A phenylalanine in a loop was the most distinctive residue of the chosen site on the target, arginine–tRNA ligase from Cupriavidus, shown here as what may be a single domain. Beside that loop lay a largely nonpolar helical surface and two arginines. The binder was a helical miniprotein of 91 residues. All structures and binding outcomes were computational estimates, and none was measured.

Target sequence: MASYCSRFARDFLDANLYFCSAKFTVARGGKVKAIDEAFREAESWYATAIANFAERHQIEFPLAYMEIHVKVTHQFAGRLLRLVRLYDRLFASTMFCNAAGSVSGSEREDTLRRAAKLISQIHLLCIPGNDKFAPDGSRLSTQASSAYKD

Starting binder sequence: RFKKIIKLIKLLKMAAKEGMIDNLESIIERLEEIIEKAKDEEGYDEALQEIVKLLREAIEKAEKKDFKDPDDIPAMFKEAIRELRKLMKKD

Predicted structure:
């Protein structure tokens, strides 16, 4: 059902996929909207980033992926798996660009850090706490911790 | 030709650093194919074969986790790149 090649993707799926899936099934109201908006932001960013690096690598190699069997119990879990796969596409594409000399190690690291944060934001929205959400999905209480992780 | 070899060695280094052990063998097989074709066209170069032996030794150490410092594996790939660049200056 899912596959990975990077350490980030492996660790995220192992640690968080089941947890997030369970929280998706019980999410209500503004939390659902906040999660959906985080997915939309991540999906838009990934599409742009992948297109940017796909034009810049001059060497490609068919990387081996580890396949794992997972149950998809919610629509958002399927979207989360798709984002993790997009992370690995970006991971591979930036690796090719760096090996070819068209992308610096610093640019690759910054890109992958931003990519990982977008996925981790969805995980953070699943963590139980005192967070409250308006009907439009805006967060009511936990601005400081999001700012710190940027 | 040498530029492609350098790019593949850089890919090996990055794959080893990321712990992508399954990919190391397939990348070096591709590299060995390129070097073998160069042998037929430019004559056999023992220096290139020594670089390949260095790369295979590094891969074996990475696969067996036979190292005290994880930075030792990337350093072996760096040395291979340095040796290849010396060959490029001669040619």
């Amino acid at each position: 059902m899912a596959s990975y090649c990077s350490r980030f993707a492996r660790d995220f799926l192992d640690a968080n996929l089941y947890f997030c899936s369970a929280k998706f099934t019980v999410a209500r109201g503004g939390k659902v909207k906040a999660i959906d908006e985080a997915f939309r932001e991540a999906e838009s960013w990934y599409a742009t980033a992948i297109a940017n690096f796909a034009e810049r690598h001059q060497i490609e190699f068919p990387l081996a992926y580890m396949e794992i069997h997972v149950k998809v119990t919610h629509q958002f879990a399927g979207r989360l798996l798709r984002l993790v796969r997009l992370y690995d596409r970006l991971f591979a594409s930036t690796m090719f660009c760096n090996a070819a000399g068209s992308v610096s190690g610093s640019e690759r690291e910054d890109t992958l850090r931003r990519a990982a944060k977008l996925i981790s934001q969805i995980h953070l929205l699943c963590i139980p706490g005192n967070d409250k959400f308006a009907p439009d999905g805006s967060r009511l209480s936990t601005q400081a911790s999001s700012a710190y992780k940027d | 030709r040498f530029k492609k070899i350098i790019k593949l060695i850089k890919l090996l280094k990055m794959a080893a650093k990321e712990g992508m052990i399954d990919n190391l063998e397939s990348i070096i097989e591709r590299l060995e194919e390129i070097i073998e074709k160069a042998k037929d066209e430019e004559g056999y170069d023992e220096a290139l074969q020594e670089i390949v032996k260095l790369l295979r030794e590094a891969i074996e150490k990475a696969e067996k986790k036979d190292f005290k410092d994880p930075d030792d594996i990337p350093a072996m790939f760096k040395e291979a790149i340095r040796e290849l660049r010396k060959l490029m200056k001669k040619d």

In the starting model, the binder's first helix lay along target Met95, Phe96, Ala99 and Ala100, while its second met the loop carrying target Phe61. Each variant was built on, and compared with, the current lead, initially the starting design. Replacements always refer to the binder.

Lys7 to Arg, Leu8 to Ile and Glu18 to Ile, checked in silico, looked like a downgrade. The complex could not be modelled reliably. All three lay in the first helix, where Glu18 had formed a salt bridge with target Arg108 and a backbone hydrogen bond to target Arg7. Isoleucine cannot pair with a charge, which offered one possible explanation.

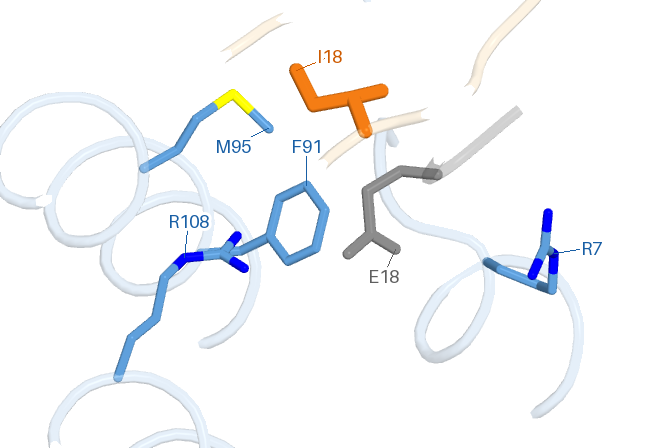
Glu18 to Ile, overlaid on the earlier pose near target Arg7, Phe91, Met95 and Arg108, with the old side chain gray, the new one orange and target residues blue. The close-ups each come from a single predicted structure, whose polar contacts are dashed; a bond that most other predictions lack is treated as absent in the text.

Leu8 to Phe, Ser26 to Ala and Ile27 to Val were predicted to hurt binding. Ser26 and Ile27, in the second helix, had rested against target Phe61, while Leu8 had only grazed target Ile59. With no dependable model of the complex, the cause remained open.

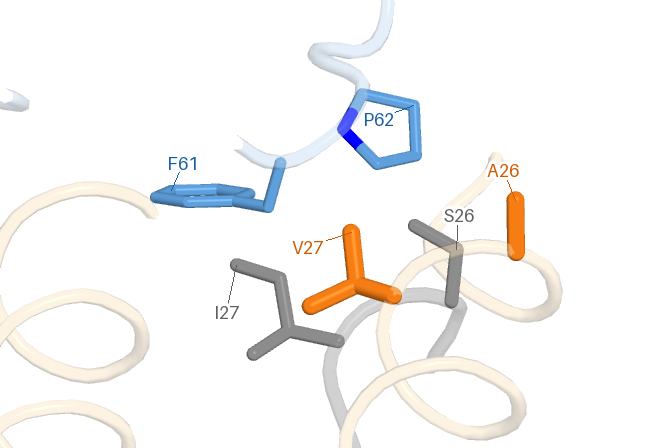
Ile27 to Val and Ser26 to Ala beside target Phe61 and Pro62.

For Lys10 to Val, Glu18 to Gln and Asn23 to Gly, the computation gave weaker binding. The binder's placement was uncertain. Glutamine kept the size of Glu18 but not the charge that complemented target Arg108. Glycine removed a side chain that had lain against target Leu63 and Ala64, and it tends to destabilize helices. Either could have contributed.

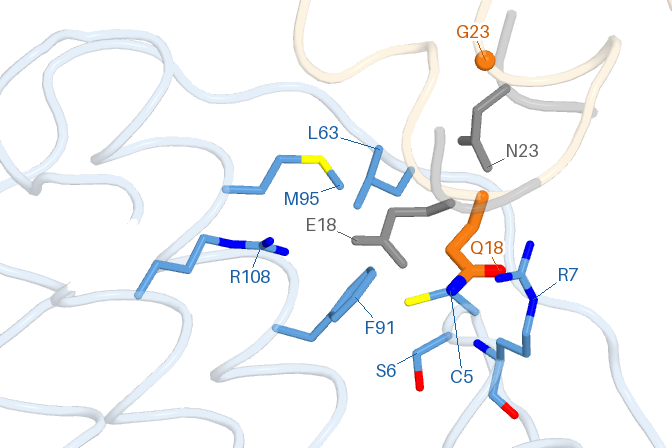
Glu18 to Gln and Asn23 to Gly, overlaid on the earlier pose near target Arg7, Leu63, Phe91 and Arg108.

Leu8 to Tyr, Lys10 to Ile and Glu18 to Lys were assessed as a step down in predicted binding. No reliable pose emerged. Lysine put a positive charge where glutamate had paired with target Arg108, so repulsion was plausible, although the accompanying replacements prevented a firm attribution.

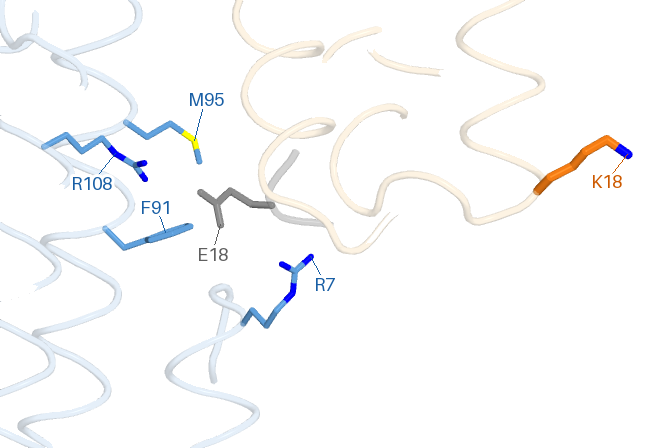
Glu18 to Lys, overlaid on the earlier pose near target Arg7, Phe91 and Arg108.

Lys7 to Trp, Lys10 to Asn and Asp22 to Glu were predicted to help binding. Lys7 had touched only target Ala100. Tryptophan spread across target Ile59, Glu60, Phe61, Phe96, Ala99 and Ala100 and hydrogen-bonded to the Phe96 backbone, as suits a broad ring bearing an NH donor. Asn10 kept the contact with target Ala99 and added a hydrogen bond to its backbone, while Glu22 settled against target Met66. Tryptophan seemed the likeliest contributor, though it was not tested alone. This variant became the current lead.

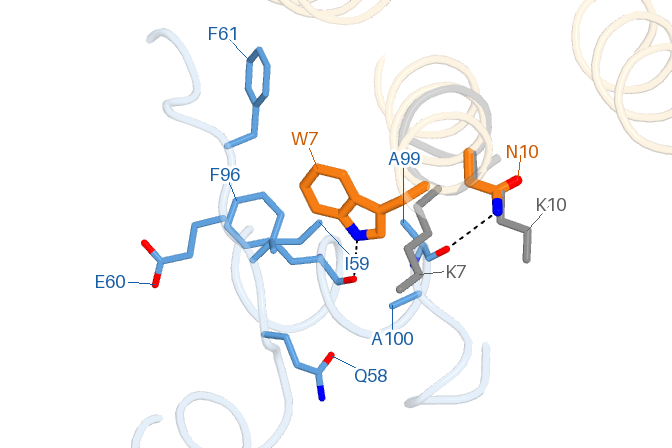
Lys7 to Trp and Lys10 to Asn among target Ile59, Glu60, Phe61, Phe96, Ala99 and Ala100.

Computed binding was weaker with Met14 to Gln, Asn23 to Gln and Arg30 to Ile. Met14, in the first helix, had reached target Met95, Asn98, Ala99 and Arg108, but glutamine retained only Met95. Binder Leu11 also lost target Ala99. Positions 23 and 30 kept their partners, suggesting that the polar amide at position 14 fitted this patch poorly.

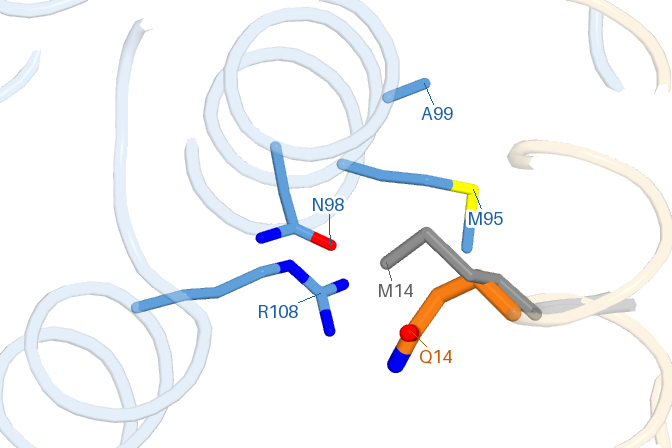
Met14 to Gln near target Met95, Asn98, Ala99 and Arg108.

Met14 to Ile, Asn23 to Asp and Ile59 to Leu looked like an upgrade in silico. Ile14 gave up target Arg108 but, unlike glutamine, held Met95, Asn98 and Ala99, consistent with a preference for nonpolar bulk. Asp23 preserved the hydrogen bond to the backbone of target Ala64. Binder Leu59 lay outside the interface, and binder Glu22 lost target Met66. The contacts did not explain the gain, but all three replacements were carried forward.

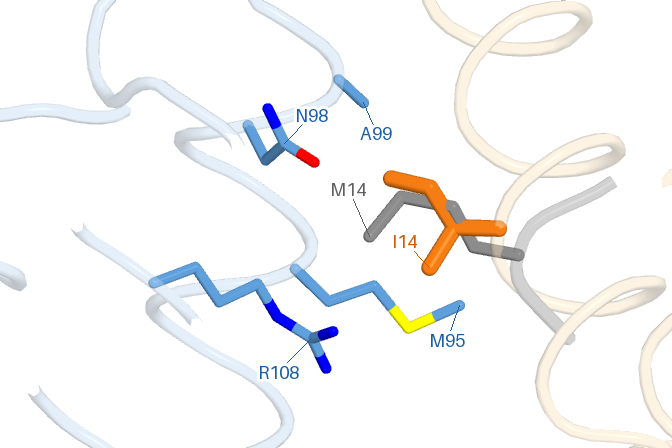
Met14 to Ile near target Met95, Asn98, Ala99 and Arg108.

Asn10 to Ser, Leu11 to Ala and Arg30 to Gln were predicted to hurt binding severely. The model no longer placed the binder convincingly. Leu11 had sat centrally among target Phe61, Met95, Phe96 and Ala99, and alanine probably left that hydrophobic space unfilled. The shorter serine may also have missed the backbone of target Ala99.

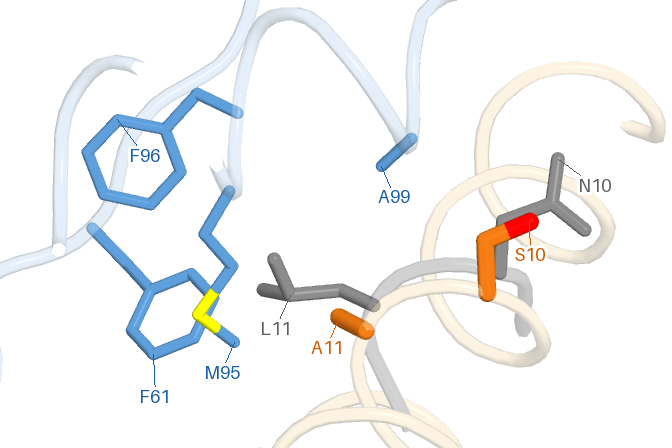
Leu11 to Ala and Asn10 to Ser near target Phe61, Met95, Phe96 and Ala99.

With Ile27 to Val, Glu41 to Ser and Lys64 to Ala, computed binding was tighter. Val27 still met target Phe61, and the other two positions, in a binder loop and the third helix, had no lasting target contact. The source of the gain was therefore unclear. Valine had appeared in an earlier, weaker variant, but was evidently tolerated here. This variant became the current lead.

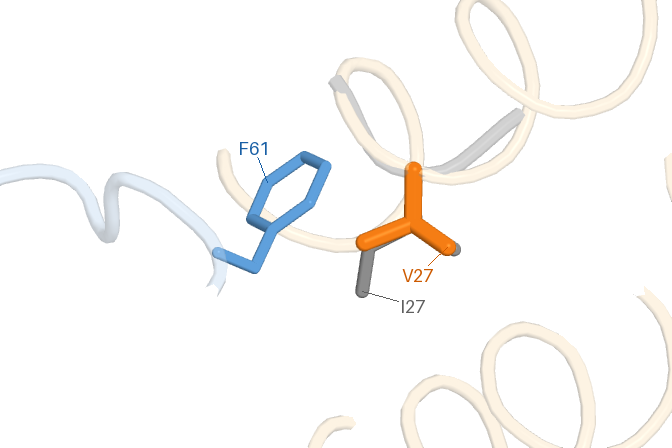
Ile27 to Val beside target Phe61.

Ala15 to Asp, Glu18 to Gly and Val27 to Met looked like a large downgrade in the calculations. No trustworthy complex was obtained. Glycine removed the side chain that had met target Phe91 and paired with Arg108, while aspartate introduced a charge near the nonpolar target Met95. Methionine may also have crowded target Phe61.

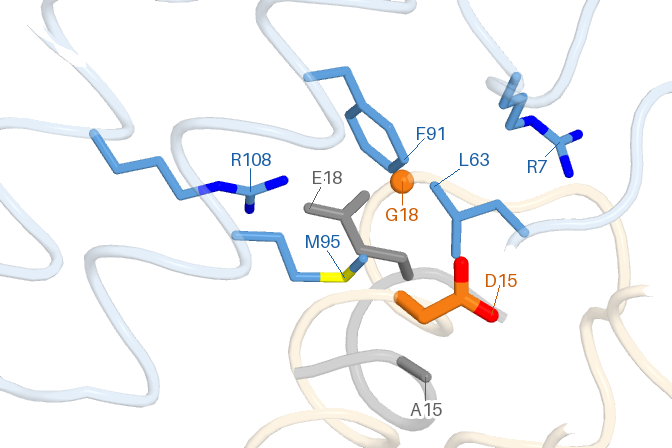
Glu18 to Gly and Ala15 to Asp near target Arg7, Phe91, Met95 and Arg108.

Trp7 to Phe, Glu18 to Lys and Met20 to Tyr were expected to impair binding greatly. The binding mode was unresolved. Phenylalanine lacked the ring NH available to the target Phe96 backbone, and lysine again reversed the charge facing target Arg108. Met20, in the loop between the first two helices, had nestled among target Leu63, Phe91 and Met95, where a rigid tyrosine might fit poorly.

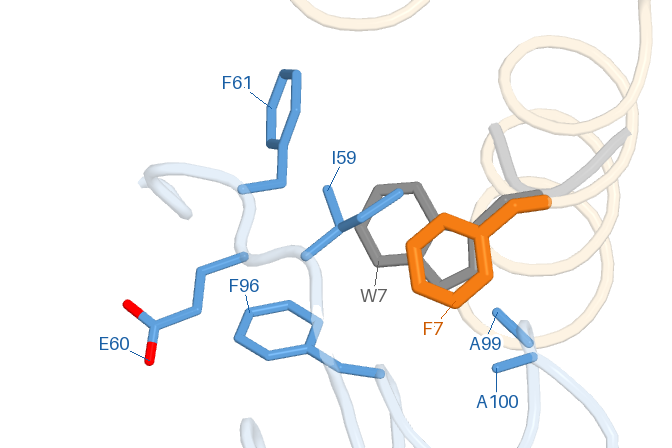
Trp7 to Phe, overlaid on the earlier pose near target Ile59, Phe61, Phe96 and Ala100.

Computation gave much weaker binding for Ile21 to Leu, Arg30 to Glu and Glu46 to Arg. Arg30, in the second helix, had lain against target Phe61, whereas glutamate hardly reached it. A long cationic side chain generally suits an aromatic ring better than a carboxylate does. The other two positions made no persistent target contact, pointing to position 30, although effects on the binder's fold could not be excluded.

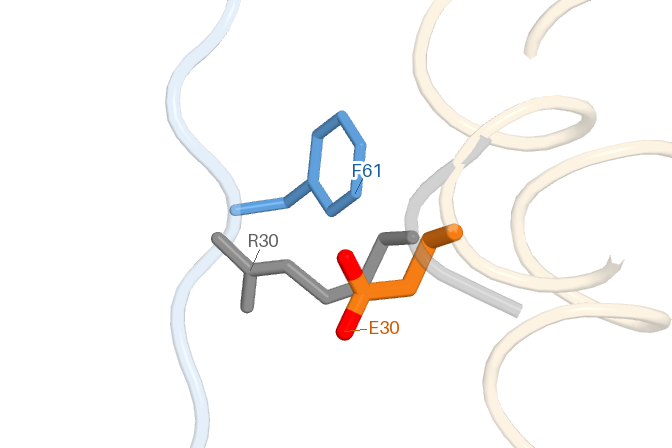
Arg30 to Glu beside target Phe61.

Leu11 to Met, Ile14 to Arg and Arg30 to Lys amounted to a steep downgrade in silico. The complex was too uncertain to interpret. Arginine brought a charge to the patch around target Met95 and Ala99, close to the like-charged Arg108. Methionine and lysine were milder replacements, but may have fitted target Phe61 less well.

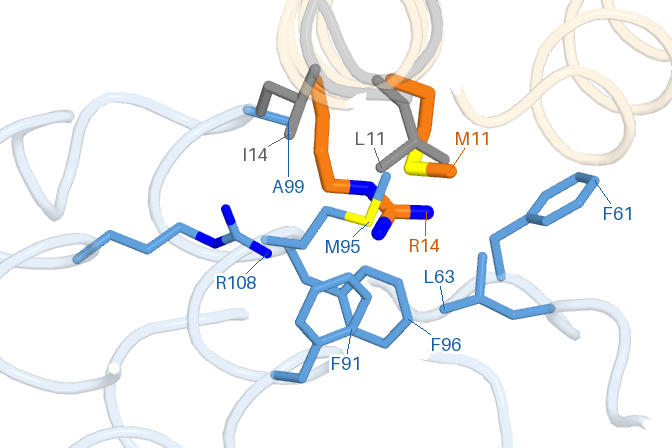
Leu11 to Met and Ile14 to Arg, overlaid on the earlier pose near target Phe61, Met95, Phe96, Ala99 and Arg108.

Met20 to Thr, Glu22 to Met and Arg30 to Tyr were predicted to harm binding substantially. No credible arrangement was found. Threonine was probably too short to span target Leu63, Phe91 and Met95 as methionine had. The other replacements altered side chains that had touched target Ala64 and Phe61, and their effects could not be separated.

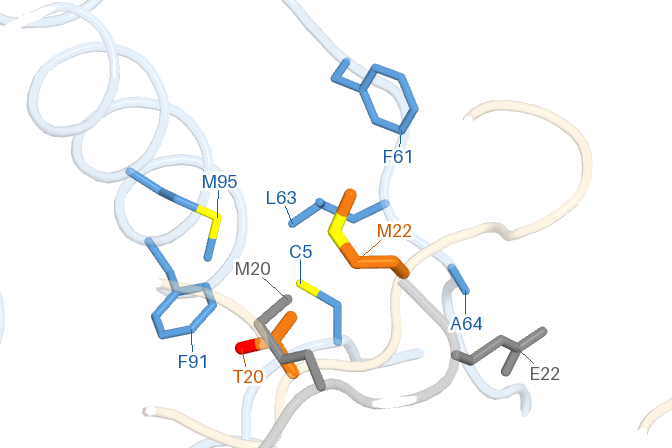
Met20 to Thr and Glu22 to Met near target Leu63, Ala64, Phe91 and Met95.

For Trp7 to His, Asp23 to Ser and Asp72 to Lys, computed binding was far weaker. The smaller histidine kept only target Ile59 and Ala100, losing both phenylalanines and the backbone hydrogen bond. Ser23 still hydrogen-bonded to target Ala64 but no longer lay against it or Leu63. Binder Lys72 was outside the interface, and binder Glu22 regained target Met66. Reduced surface coverage was the likely cause.

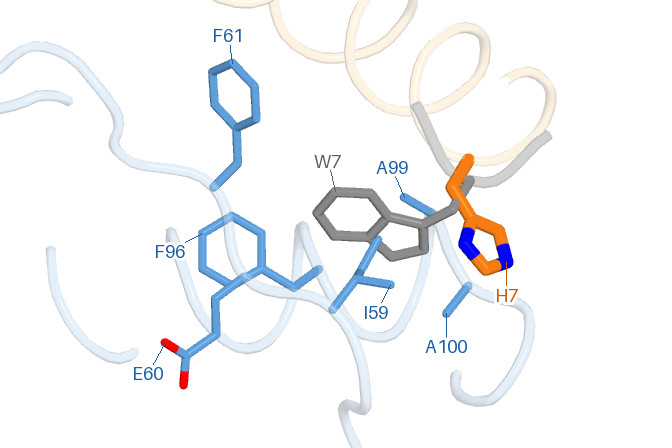
Trp7 to His near target Ile59, Phe61, Phe96 and Ala100.

Trp7 to Tyr, Met20 to Tyr and Asp23 to Val were assessed as a major setback for predicted binding. The binder could not be docked with confidence. Tyrosine, though aromatic, differs from tryptophan in shape and donor position, and valine has no side-chain group able to hydrogen-bond to target Ala64. Tyr20 again replaced a flexible side chain with a stiff ring.

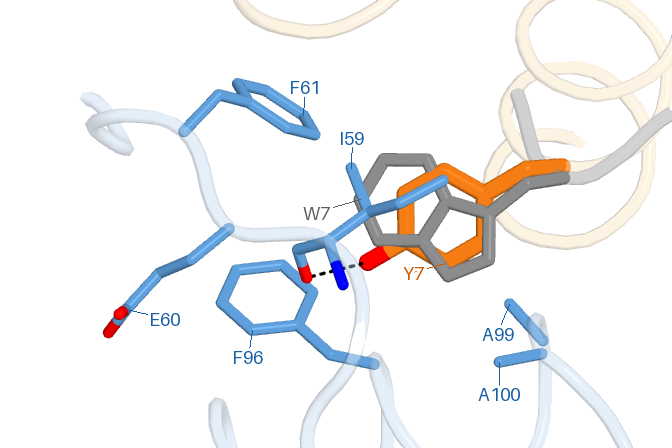
Trp7 to Tyr near target Ile59, Phe61, Phe96 and Ala100.

Trp7 to Met, Met20 to Tyr and Arg30 to Met were predicted to hurt binding heavily. The modelled pose was unreliable. Met7 offered neither a broad ring nor a side-chain donor, and Met30 removed the charge beside target Phe61. Because Tyr20 had appeared only alongside replacements of Trp7, its own cost remained unknown.

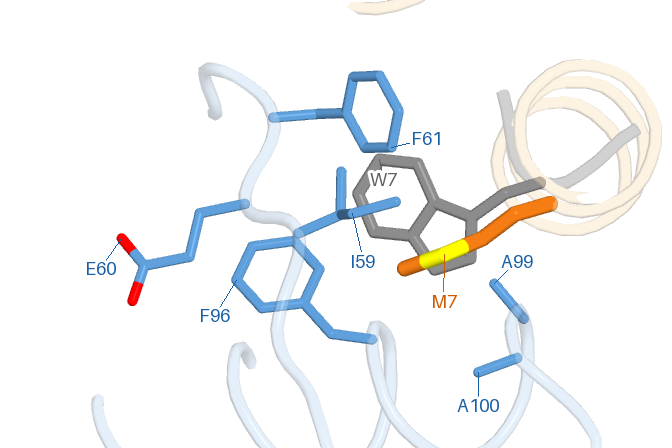
Trp7 to Met near target Ile59, Phe61, Phe96 and Ala100.

The calculation for Trp7 to Lys, Asn10 to Trp and Gly19 to Asp returned much weaker binding. No well-defined complex resulted. Tryptophan at position 10, where asparagine had bonded to the target Ala99 backbone, evidently did not compensate for restoring the original lysine at position 7. Gly19 had made no stable target contact, but its replacement may have strained the binder's loop.

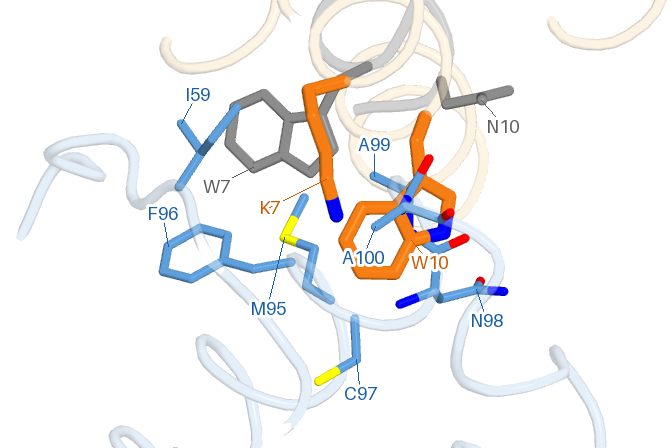
Trp7 to Lys and Asn10 to Trp, overlaid on the earlier pose near target Ile59, Phe96, Ala99 and Ala100.

The best design overall was the lead established by Ile27 to Val, Glu41 to Ser and Lys64 to Ala, which also carried Trp7, Asn10, Ile14, Glu22, Asp23 and Leu59. Its predicted binding was far better than that of the starting design, and its interface was modelled with confidence.

Final binder sequence: RFKKIIWLINLLKIAAKEGMIEDLESVIERLEEIIEKAKDSEGYDEALQEIVKLLREALEKAEAKDFKDPDDIPAMFKEAIRELRKLMKKD

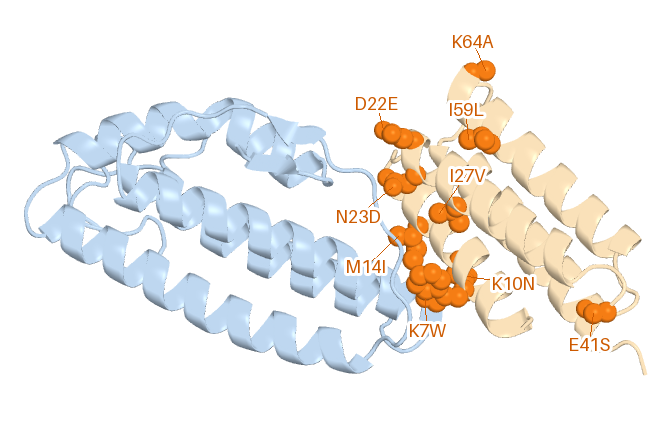
The whole final complex, with the target pale blue, the binder pale orange and side chains that differ from the start as orange spheres.

Since replacements were always made in groups, preferences at single positions remained inferences. The predictions favored a nonpolar core in the binder's first helix and adjoining loop: tryptophan at position 7, covering target Phe61 and Phe96 and hydrogen-bonding to the latter's backbone; leucine at 11 and isoleucine at 14 against target Met95 and Ala99; and methionine at 20 among target Leu63, Phe91 and Met95. Binder Leu8, Ser26, Val27 and Arg30 further surrounded target Phe61.

Around that core, the predictions favored polar side chains with specific partners: asparagine at binder position 10 for the target Ala99 backbone, glutamate at 18 for target Arg108, and aspartate or asparagine at 23 for the target Ala64 backbone. They argued against smaller side chains at 7, 11 or 20, polar or charged ones at 14, loss of the negative charge at 18, and an acidic residue at 30 facing target Phe61.